Researcher: The target is a peptidase from a viral metagenome, possibly just one domain of it: MKTKKQILNKKVTEAFVKKNTWFSGTTRMNLGWGNGYVVIPKGHKLHGKSYDEIHNLIPSLRVNGGLTFSKDANNLDWDELPENSKDGWVVGFDTVRYGDTFERWSKENVIAEAEKLKKQLEKYV

The starting binder is a nanobody: QVQLVESGGGLVQVGGSLRLSCVVSGSSDRLLLMGWYRQAPGKRREMVADIFRDGGAFYAGSVKGRFTISRDNAKKTSYLQMNNVKPEDTGVYYCRLPSHGDYWGQGTQVTVSS

Predicted structure:
């Protein structure tokens, strides 16, 4: 029984969302409200992995369109980043796929999808 | 650093054609939506065309049927083919990458002369 491997830092898996900026333009396309993300802390096995590597490590991972973002949190200048994101690794999905809509991907639904992503990553031990 | 570099602008006669290119460098993300915007003197910047990663495209009404946006995902490049240009197409044309970040190019001047 390996209890230390089950104790992952909860700060690791903090989900957040970022609004898509094109909704503030003069021509509105019917796409999702925004994109969703999870911060993975330093020391986690997924820290530093590309989105393709993560899909290879977790073949069952499901999120809208797959992961399309994977970057060092220290390289991001985003107001939406959680306060405890320093040295973390951020992974994310988008709602800018052909067929995505604002109705399907409202702010509330993007948040829910990001939370589902967080829970899937937390199960990887 | 993500950089967007436009090229292909210049002087074109009314009814003529011009092809703009935008090369994206410095990004490790998959490119999502790629777009072209323009700004005429004294006017607000407006959307001209957007193209999804899979090739679906949307156009402003004023250019539909005359302009064609395309992209080469391997080269991280978008193209704007401008046909049958009109004086009102004059302006600075900007490449935009509205992805996980929102990035703009420096712009390229297009001038339509009679």
């Amino acid at each position: 029984m390996k209890t230390k491997k089950q104790i992952l830092n909860k700060k690791v898996t903090e989900a957040f969302v970022k609004k898509n900026t094109w909704f503030s333009g003069t021509t509105r396309m019917n796409l999702g409200w925004g994109n969703g993300y999870v911060v993975i802390p330093k020391g986690h096995k997924l820290h530093g992995k590309s989105y393709d590597e993560i899909h290879n490590l977790i073949p069952s991972l499901r999120v809208n369109g797959g992961l399309t973002f994977s970057k060092d949190a220290n390289n991001l200048d985003w107001d939406e980043l959680p306060e405890n994101s320093k040295d973390g690794w951020v992974v994310g999905f988008d709602t800018v796929r052909y067929g995505d809509t604002f109705e399907r991907w409202s702010k509330e639904n993007v948040i829910a999808e990001a939370e589902k992503l967080k829970k899937q990553l937390e199960k990887y031990v | 650093q993500v950089q967007l570099v436009e090229s292909g602008g210049g002087l074109v006669q009314v009814g003529g054609s011009l092809r703009l290119s935008c090369v994206v460098s410095g990004s490790s993300d998959r490119l999502l939506l790629m777009g072209w915007y323009r700004q005429a003197p004294g006017k607000r910047r407006e959307m001209v065309a957007d193209i999804f990663r899979d090739g679906g495209a949307f156009y402003a009404g004023s250019v539909k049927g005359r302009f064609t946006i395309s992209r080469d995902n391997a080269k991280k490049t978008s193209y704007l083919q401008m046909n049958n240009v009109k004086p009102e197409d004059t302006g600075v044309y900007y490449c935009r990458l509205p992805s996980h970040g929102d990035y703009w190019g420096q712009g390229t001047q297009v001038t339509v002369s009679s």

Where do they meet?

Modeller: The target's site spans strands carrying Asn35, Tyr37, Thr68 to Lys71 and Phe93, a helix with Tyr51 and Asp52, and loops with Trp22, Met29, Leu31 and Asp94 to Tyr98. Numbering is sequential along each chain, without an antibody scheme. All structures and changes in binding here are predictions, not measurements.

Researcher: What happens with the binder replacements Arg30 to Asn, Leu32 to Val and Phe52 to Ser together?

Modeller: This mutant scores below the starting design, which remains the incumbent. In CDR1, Asn30 loses arginine's hold on target Tyr51 and Asp52, and Val32 keeps target Val96 but not Asp94. In CDR2, Ser52 gives up the ring's packing against target Met29, Leu31 and Val96 to Tyr98. The pose shifts, and no single replacement can be blamed.

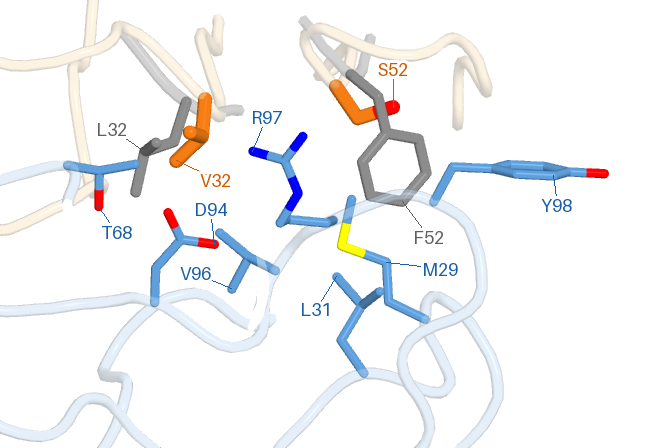
Binder Phe52 to Ser and Leu32 to Val, old side chains gray and new ones orange, with target residues including Met29, Val96 and Tyr98 in blue. These views use one predicted model apiece and draw its polar contacts as dashes; a bond that most other predictions lack is treated as absent in the text.

Researcher: And Phe58 to Tyr, in CDR2?

Modeller: It scores level with the incumbent and is not kept. The ring still rests on target Met29, and tyrosine adds a hydrogen bond to the backbone of target Arg28, with no evident benefit.

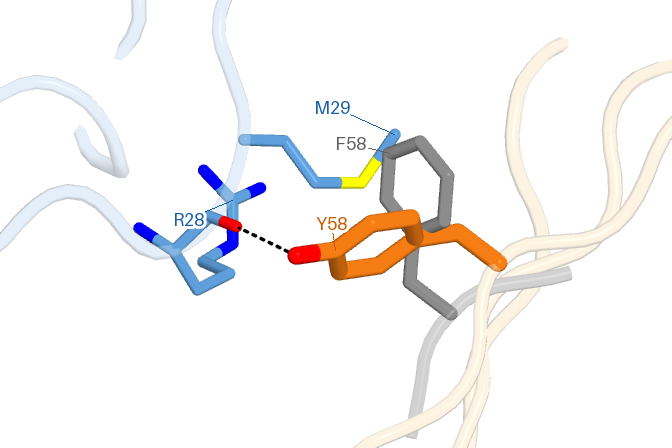
Binder Phe58 to Tyr beside target Arg28 and Met29.

Researcher: What about Ser99 to Thr, in CDR3?

Modeller: The score is about the same, so serine stays. Serine only grazes target Asn35, and threonine is similarly loose near target Asn20, Trp22 and Asn35. Its extra methyl seems to find little to grip.

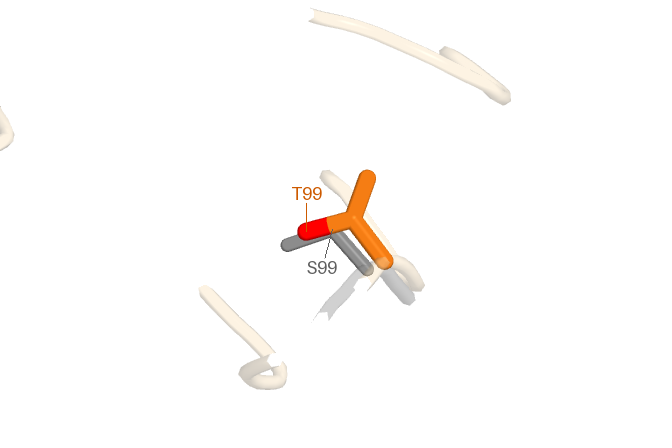
Binder Ser99 to Thr, with no target residue near enough to draw.

Researcher: How does Phe58 to Gly fare?

Modeller: It is superior by the score and becomes the incumbent. Glycine gives up the packing on target Met29, while binder Leu32 gains contact with target Thr68 and the backbone of binder Ser99 hydrogen-bonds to target Asn35. Since both aromatic residues score lower, removing the ring may let the other loops settle better.

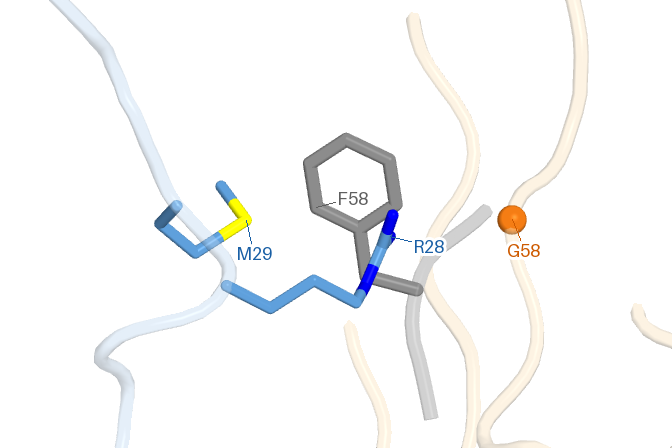
Binder Phe58 to Gly near target Arg28 and Met29.

Researcher: With Gly58 in place, what does Gly56 to Thr do in CDR2?

Modeller: The mutant is far less likely to bind, by the model, and is dropped. Glycine just brushes target Tyr98, whereas threonine lies against target Arg28 in a shifted pose. Binder Leu32 and His100 both lose target Asp94, and His100 also loses target Phe93. In this setting, the new contact seems to come at the expense of others.

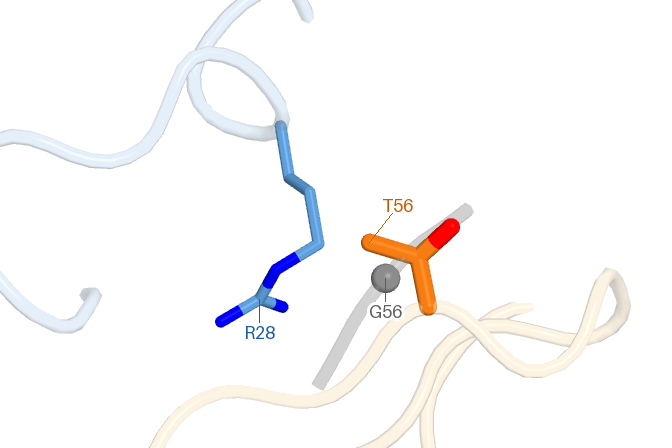
Binder Gly56 to Thr beside target Arg28, with the old binder laid onto the new pose.

Researcher: And Asp29 to Gly, in CDR1?

Modeller: That scores far below the incumbent, so Asp29 stays. Aspartate lightly touches target Tyr51, Thr68, Phe69 and Lys71, and glycine remains near only Tyr51 and Thr68. The pose moves, taking binder Ser99 and His100 off target Asn35 and binder Leu33 off target Val96. Glycine's backbone freedom may loosen the loop.

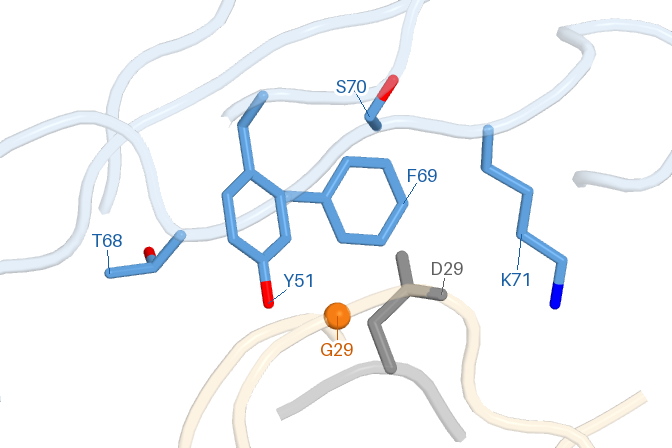
Binder Asp29 to Gly with target Tyr51 and Thr68 to Lys71.

Researcher: What comes of combining Leu32 to Ser, Gly56 to Thr and Pro98 to Leu?

Modeller: This mutant scores above the incumbent, and all three replacements carry forward. Ser32 keeps target Val96, leaves Thr68 and turns leucine's packing on Asp94 into a hydrogen bond, a natural pairing of hydroxyl and carboxylate. Thr56 now packs against target Tyr98. In CDR3, Leu98 rests on target Trp22, as proline did. Credit cannot be divided, but the effect of Thr56 evidently depends on its company.

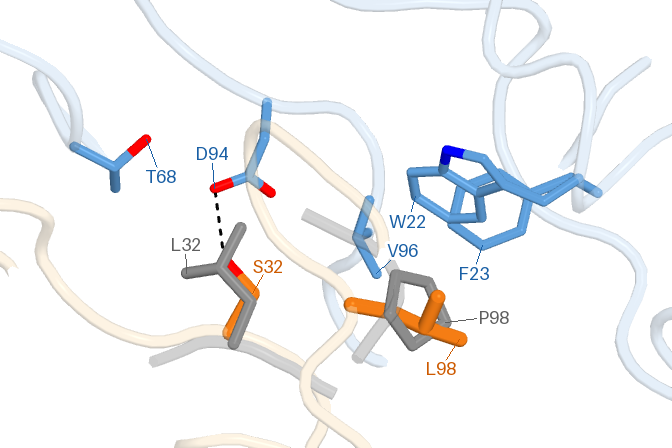
Binder Leu32 to Ser and Pro98 to Leu, with target residues including Trp22, Asp94 and Val96.

Researcher: What about His100 to Gln, in CDR3?

Modeller: It is inferior by the score, and histidine stays. His100 packs among target Asn35, Tyr37, Thr68, Phe69, Phe93 and Asp94, hydrogen-bonding to Tyr37 and Thr68. Glutamine keeps those bonds and adds one to Asn35, but loses packing, notably on Phe93 and Asp94. A flat ring probably fills this partly aromatic pocket better than a flexible amide.

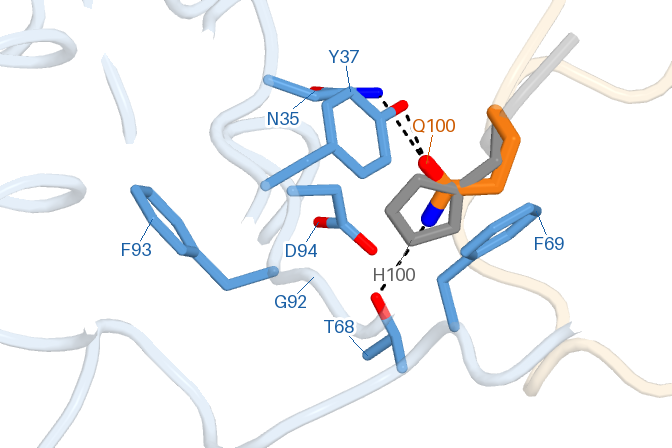
Binder His100 to Gln among target residues including Asn35, Tyr37, Phe69 and Phe93.

Researcher: And Phe52 to Ala?

Modeller: By the model, it is less likely to bind, so it is set aside. Phenylalanine covers target Met29, Leu31, Val96, Arg97 and Tyr98, while alanine scarcely reaches Tyr98. No other contact changes, which suggests that burying this largely nonpolar patch matters.

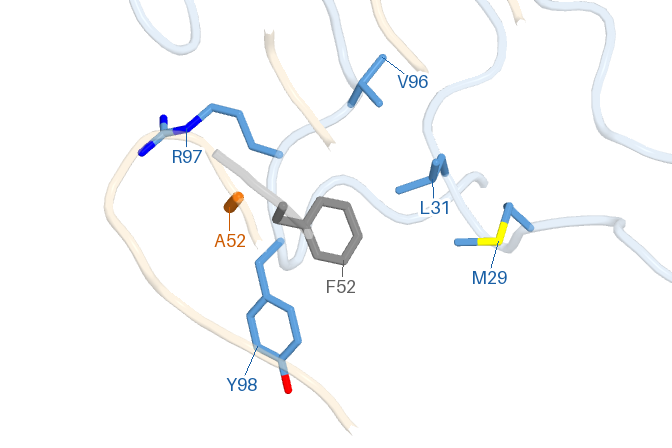
Binder Phe52 to Ala facing target Met29, Leu31 and Val96 to Tyr98.

Researcher: How does Leu98 to Lys compare?

Modeller: The two score about equally, and leucine remains. Both pack against target Trp22, where lysine's hydrocarbon stem can presumably stand in for leucine.

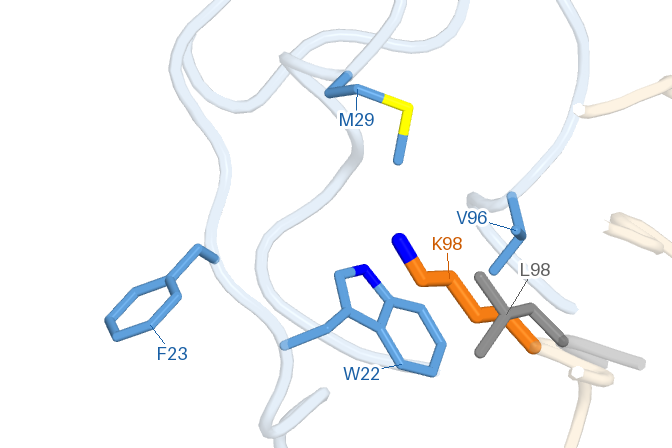
Binder Leu98 to Lys near target Trp22, Phe23, Met29 and Val96.

Researcher: What does Asp54 to Gln do, in CDR2?

Modeller: It is about as likely to bind, by the model, and is not adopted. The longer, neutral glutamine lies against target Tyr98, which aspartate only skims, but that contact appears to add little.

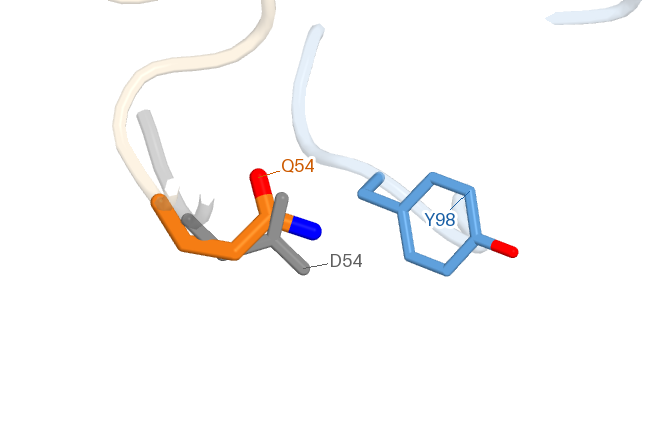
Binder Asp54 to Gln beside target Tyr98.

Researcher: What about Ser28 to Leu, Asp54 to Lys and Asp102 to Gly together?

Modeller: The mutant is far inferior by the score, and none is kept. In CDR1, Leu28 retains a backbone hydrogen bond to target Tyr51 but has no hydroxyl to bond with the backbone of target Ser70. Lys54 makes no lasting contact, and in CDR3, Gly102 gives up aspartate's packing on target Trp22. The pose shifts, and any of the three could be responsible.

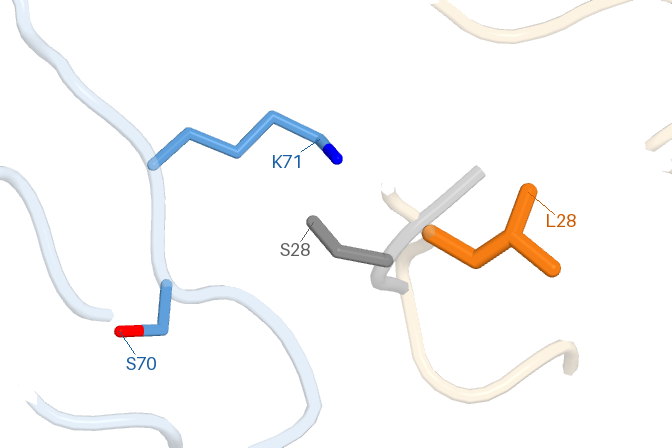
Binder Ser28 to Leu near target Ser70 and Lys71.

Researcher: And Leu98 to Ile?

Modeller: The score hardly moves, so Leu98 stays. Isoleucine keeps target Trp22 and also reaches target Val96. With lysine scoring similarly, this position seems tolerant as long as some hydrocarbon meets the tryptophan.

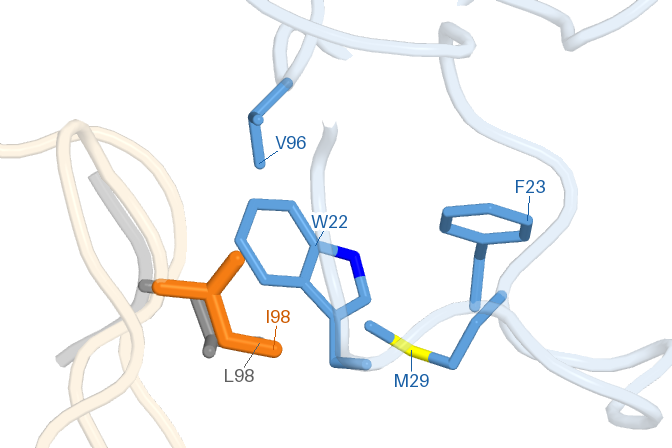
Binder Leu98 to Ile with target Trp22, Phe23, Met29 and Val96.

Researcher: How do Arg30 to Asn, Ser99 to Lys and His100 to Arg fare as a set?

Modeller: They score far below the incumbent and are discarded. The model cannot place this binder with confidence, so its contacts are unknown. The original residues hold target Tyr51, Asp52 and Thr68 through Arg30, target Asn35 through Ser99's backbone, and the pocket through His100. Disturbing these together may be too much, though their shares cannot be separated.

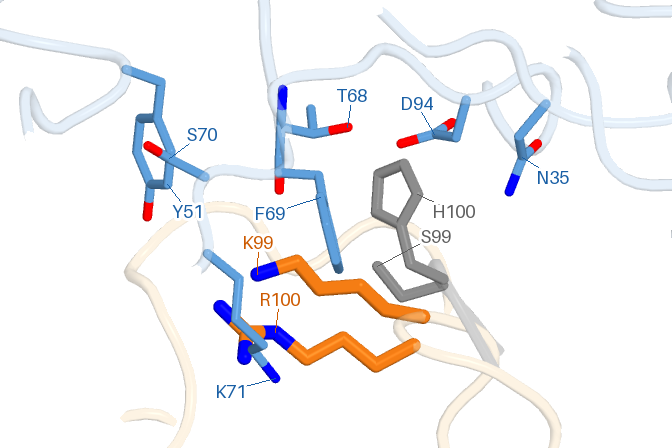
Binder His100 to Arg and Ser99 to Lys, laid onto the earlier pose, near target residues including Asn35, Thr68, Phe69 and Asp94.

Researcher: What happens with Asp29 to Ala?

Modeller: This mutant is more likely to bind, by the model, and becomes the incumbent. Aspartate here packs on target Phe69 and bonds through its backbone to target Tyr51, while alanine only brushes these and Thr68. Binder Ser28 trades its earlier hydrogen bonds for a backbone-to-backbone bond with target Ser70 and packing on Lys71, and binder Ser99 loses its bond to target Asn35. Alanine may let the loop reseat without the floppiness of glycine, though glycine was judged in an earlier design.

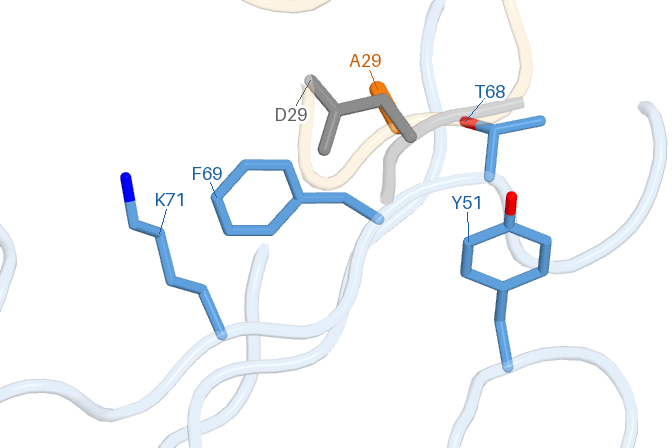
Binder Asp29 to Ala near target Tyr51, Thr68, Phe69 and Lys71.

Researcher: And Arg30 to Glu?

Modeller: It scores below the incumbent, so arginine stays. Glutamate keeps the packing and backbone bond with target Thr68, but loses target Tyr51 and the salt bridge to target Asp52. Binder Ser28 also loses its bond to target Ser70. Reversing the charge near an aspartate is a plausible cause.

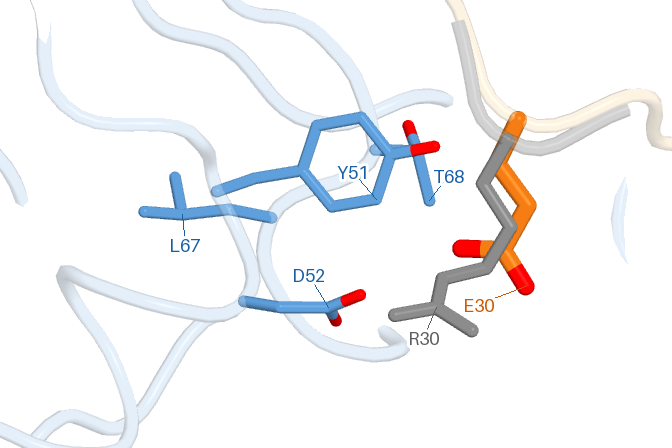
Binder Arg30 to Glu with target Tyr51, Asp52, Leu67 and Thr68.

Researcher: What about Phe52 to Tyr?

Modeller: It is neither superior nor inferior by the score, and phenylalanine remains. Both rings cover target Leu31, Val96, Arg97 and Tyr98. Given the alanine result, the ring appears to matter, while the hydroxyl is simply tolerated.

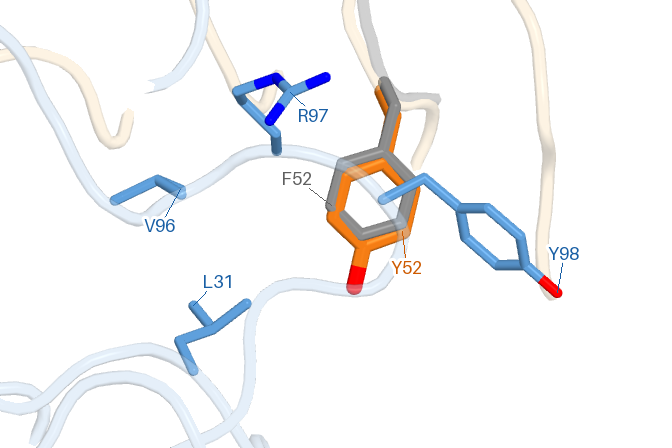
Binder Phe52 to Tyr against target Leu31 and Val96 to Tyr98.

Researcher: How does Thr56 to Asn do?

Modeller: It scores on a par with the incumbent and is not kept. Asparagine preserves the packing on target Tyr98 and hydrogen-bonds to target Arg28, which also gains a salt bridge from binder Asp50. Binder Leu98 loses target Met29. The contacts do not show why the new bonds bring no net gain.

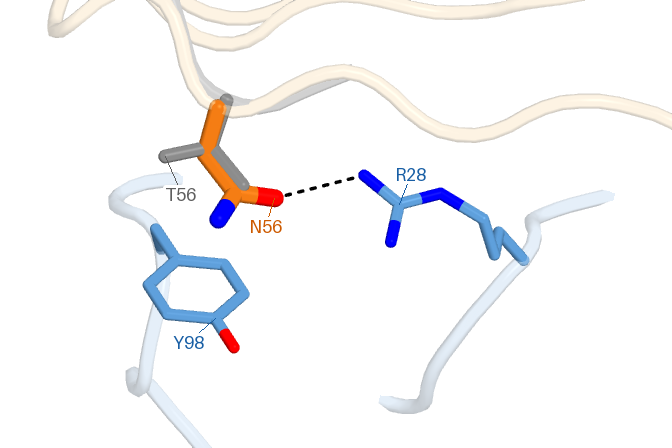
Binder Thr56 to Asn with target Arg28 and Tyr98.

Researcher: Which design is best overall?

Modeller: The one carrying Asp29 to Ala, Leu32 to Ser, Gly56 to Thr, Phe58 to Gly and Pro98 to Leu. It scores far above the start, with a confidently predicted interface: QVQLVESGGGLVQVGGSLRLSCVVSGSSARLSLMGWYRQAPGKRREMVADIFRDGTAGYAGSVKGRFTISRDNAKKTSYLQMNNVKPEDTGVYYCRLLSHGDYWGQGTQVTVSS

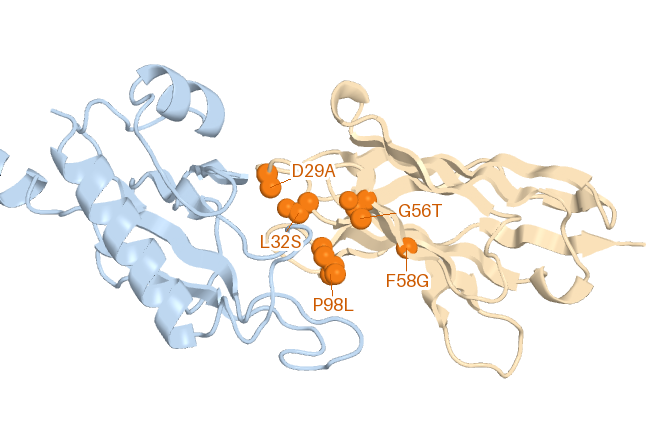
The whole final complex, target pale blue and binder pale orange, with side chains that differ from the start as orange spheres.

Researcher: What does this target want from a binder?

Modeller: The predictions favor three anchors on the binder. Histidine at 100 fills the pocket around target Tyr37, Phe69 and Phe93 while making hydrogen bonds. An aromatic ring at 52 covers target Leu31 and Val96 to Tyr98. Arginine at 30 lies on target Tyr51 and pairs with target Asp52.

Around these, they favor alanine at binder position 29 and glycine at 58. Ser32 bonding to target Asp94, Thr56 on target Tyr98 and Leu98 on target Trp22 are supported as a group, with asparagine tolerated at 56 and isoleucine or lysine at 98.

They argue against shrinking the ring at 52, glutamine at 100, a negative charge at 30, glycine at 29, and threonine at 56 without its companion replacements. Extra peripheral contacts bring little predicted gain, and every mutant that shifts the pose scores lower.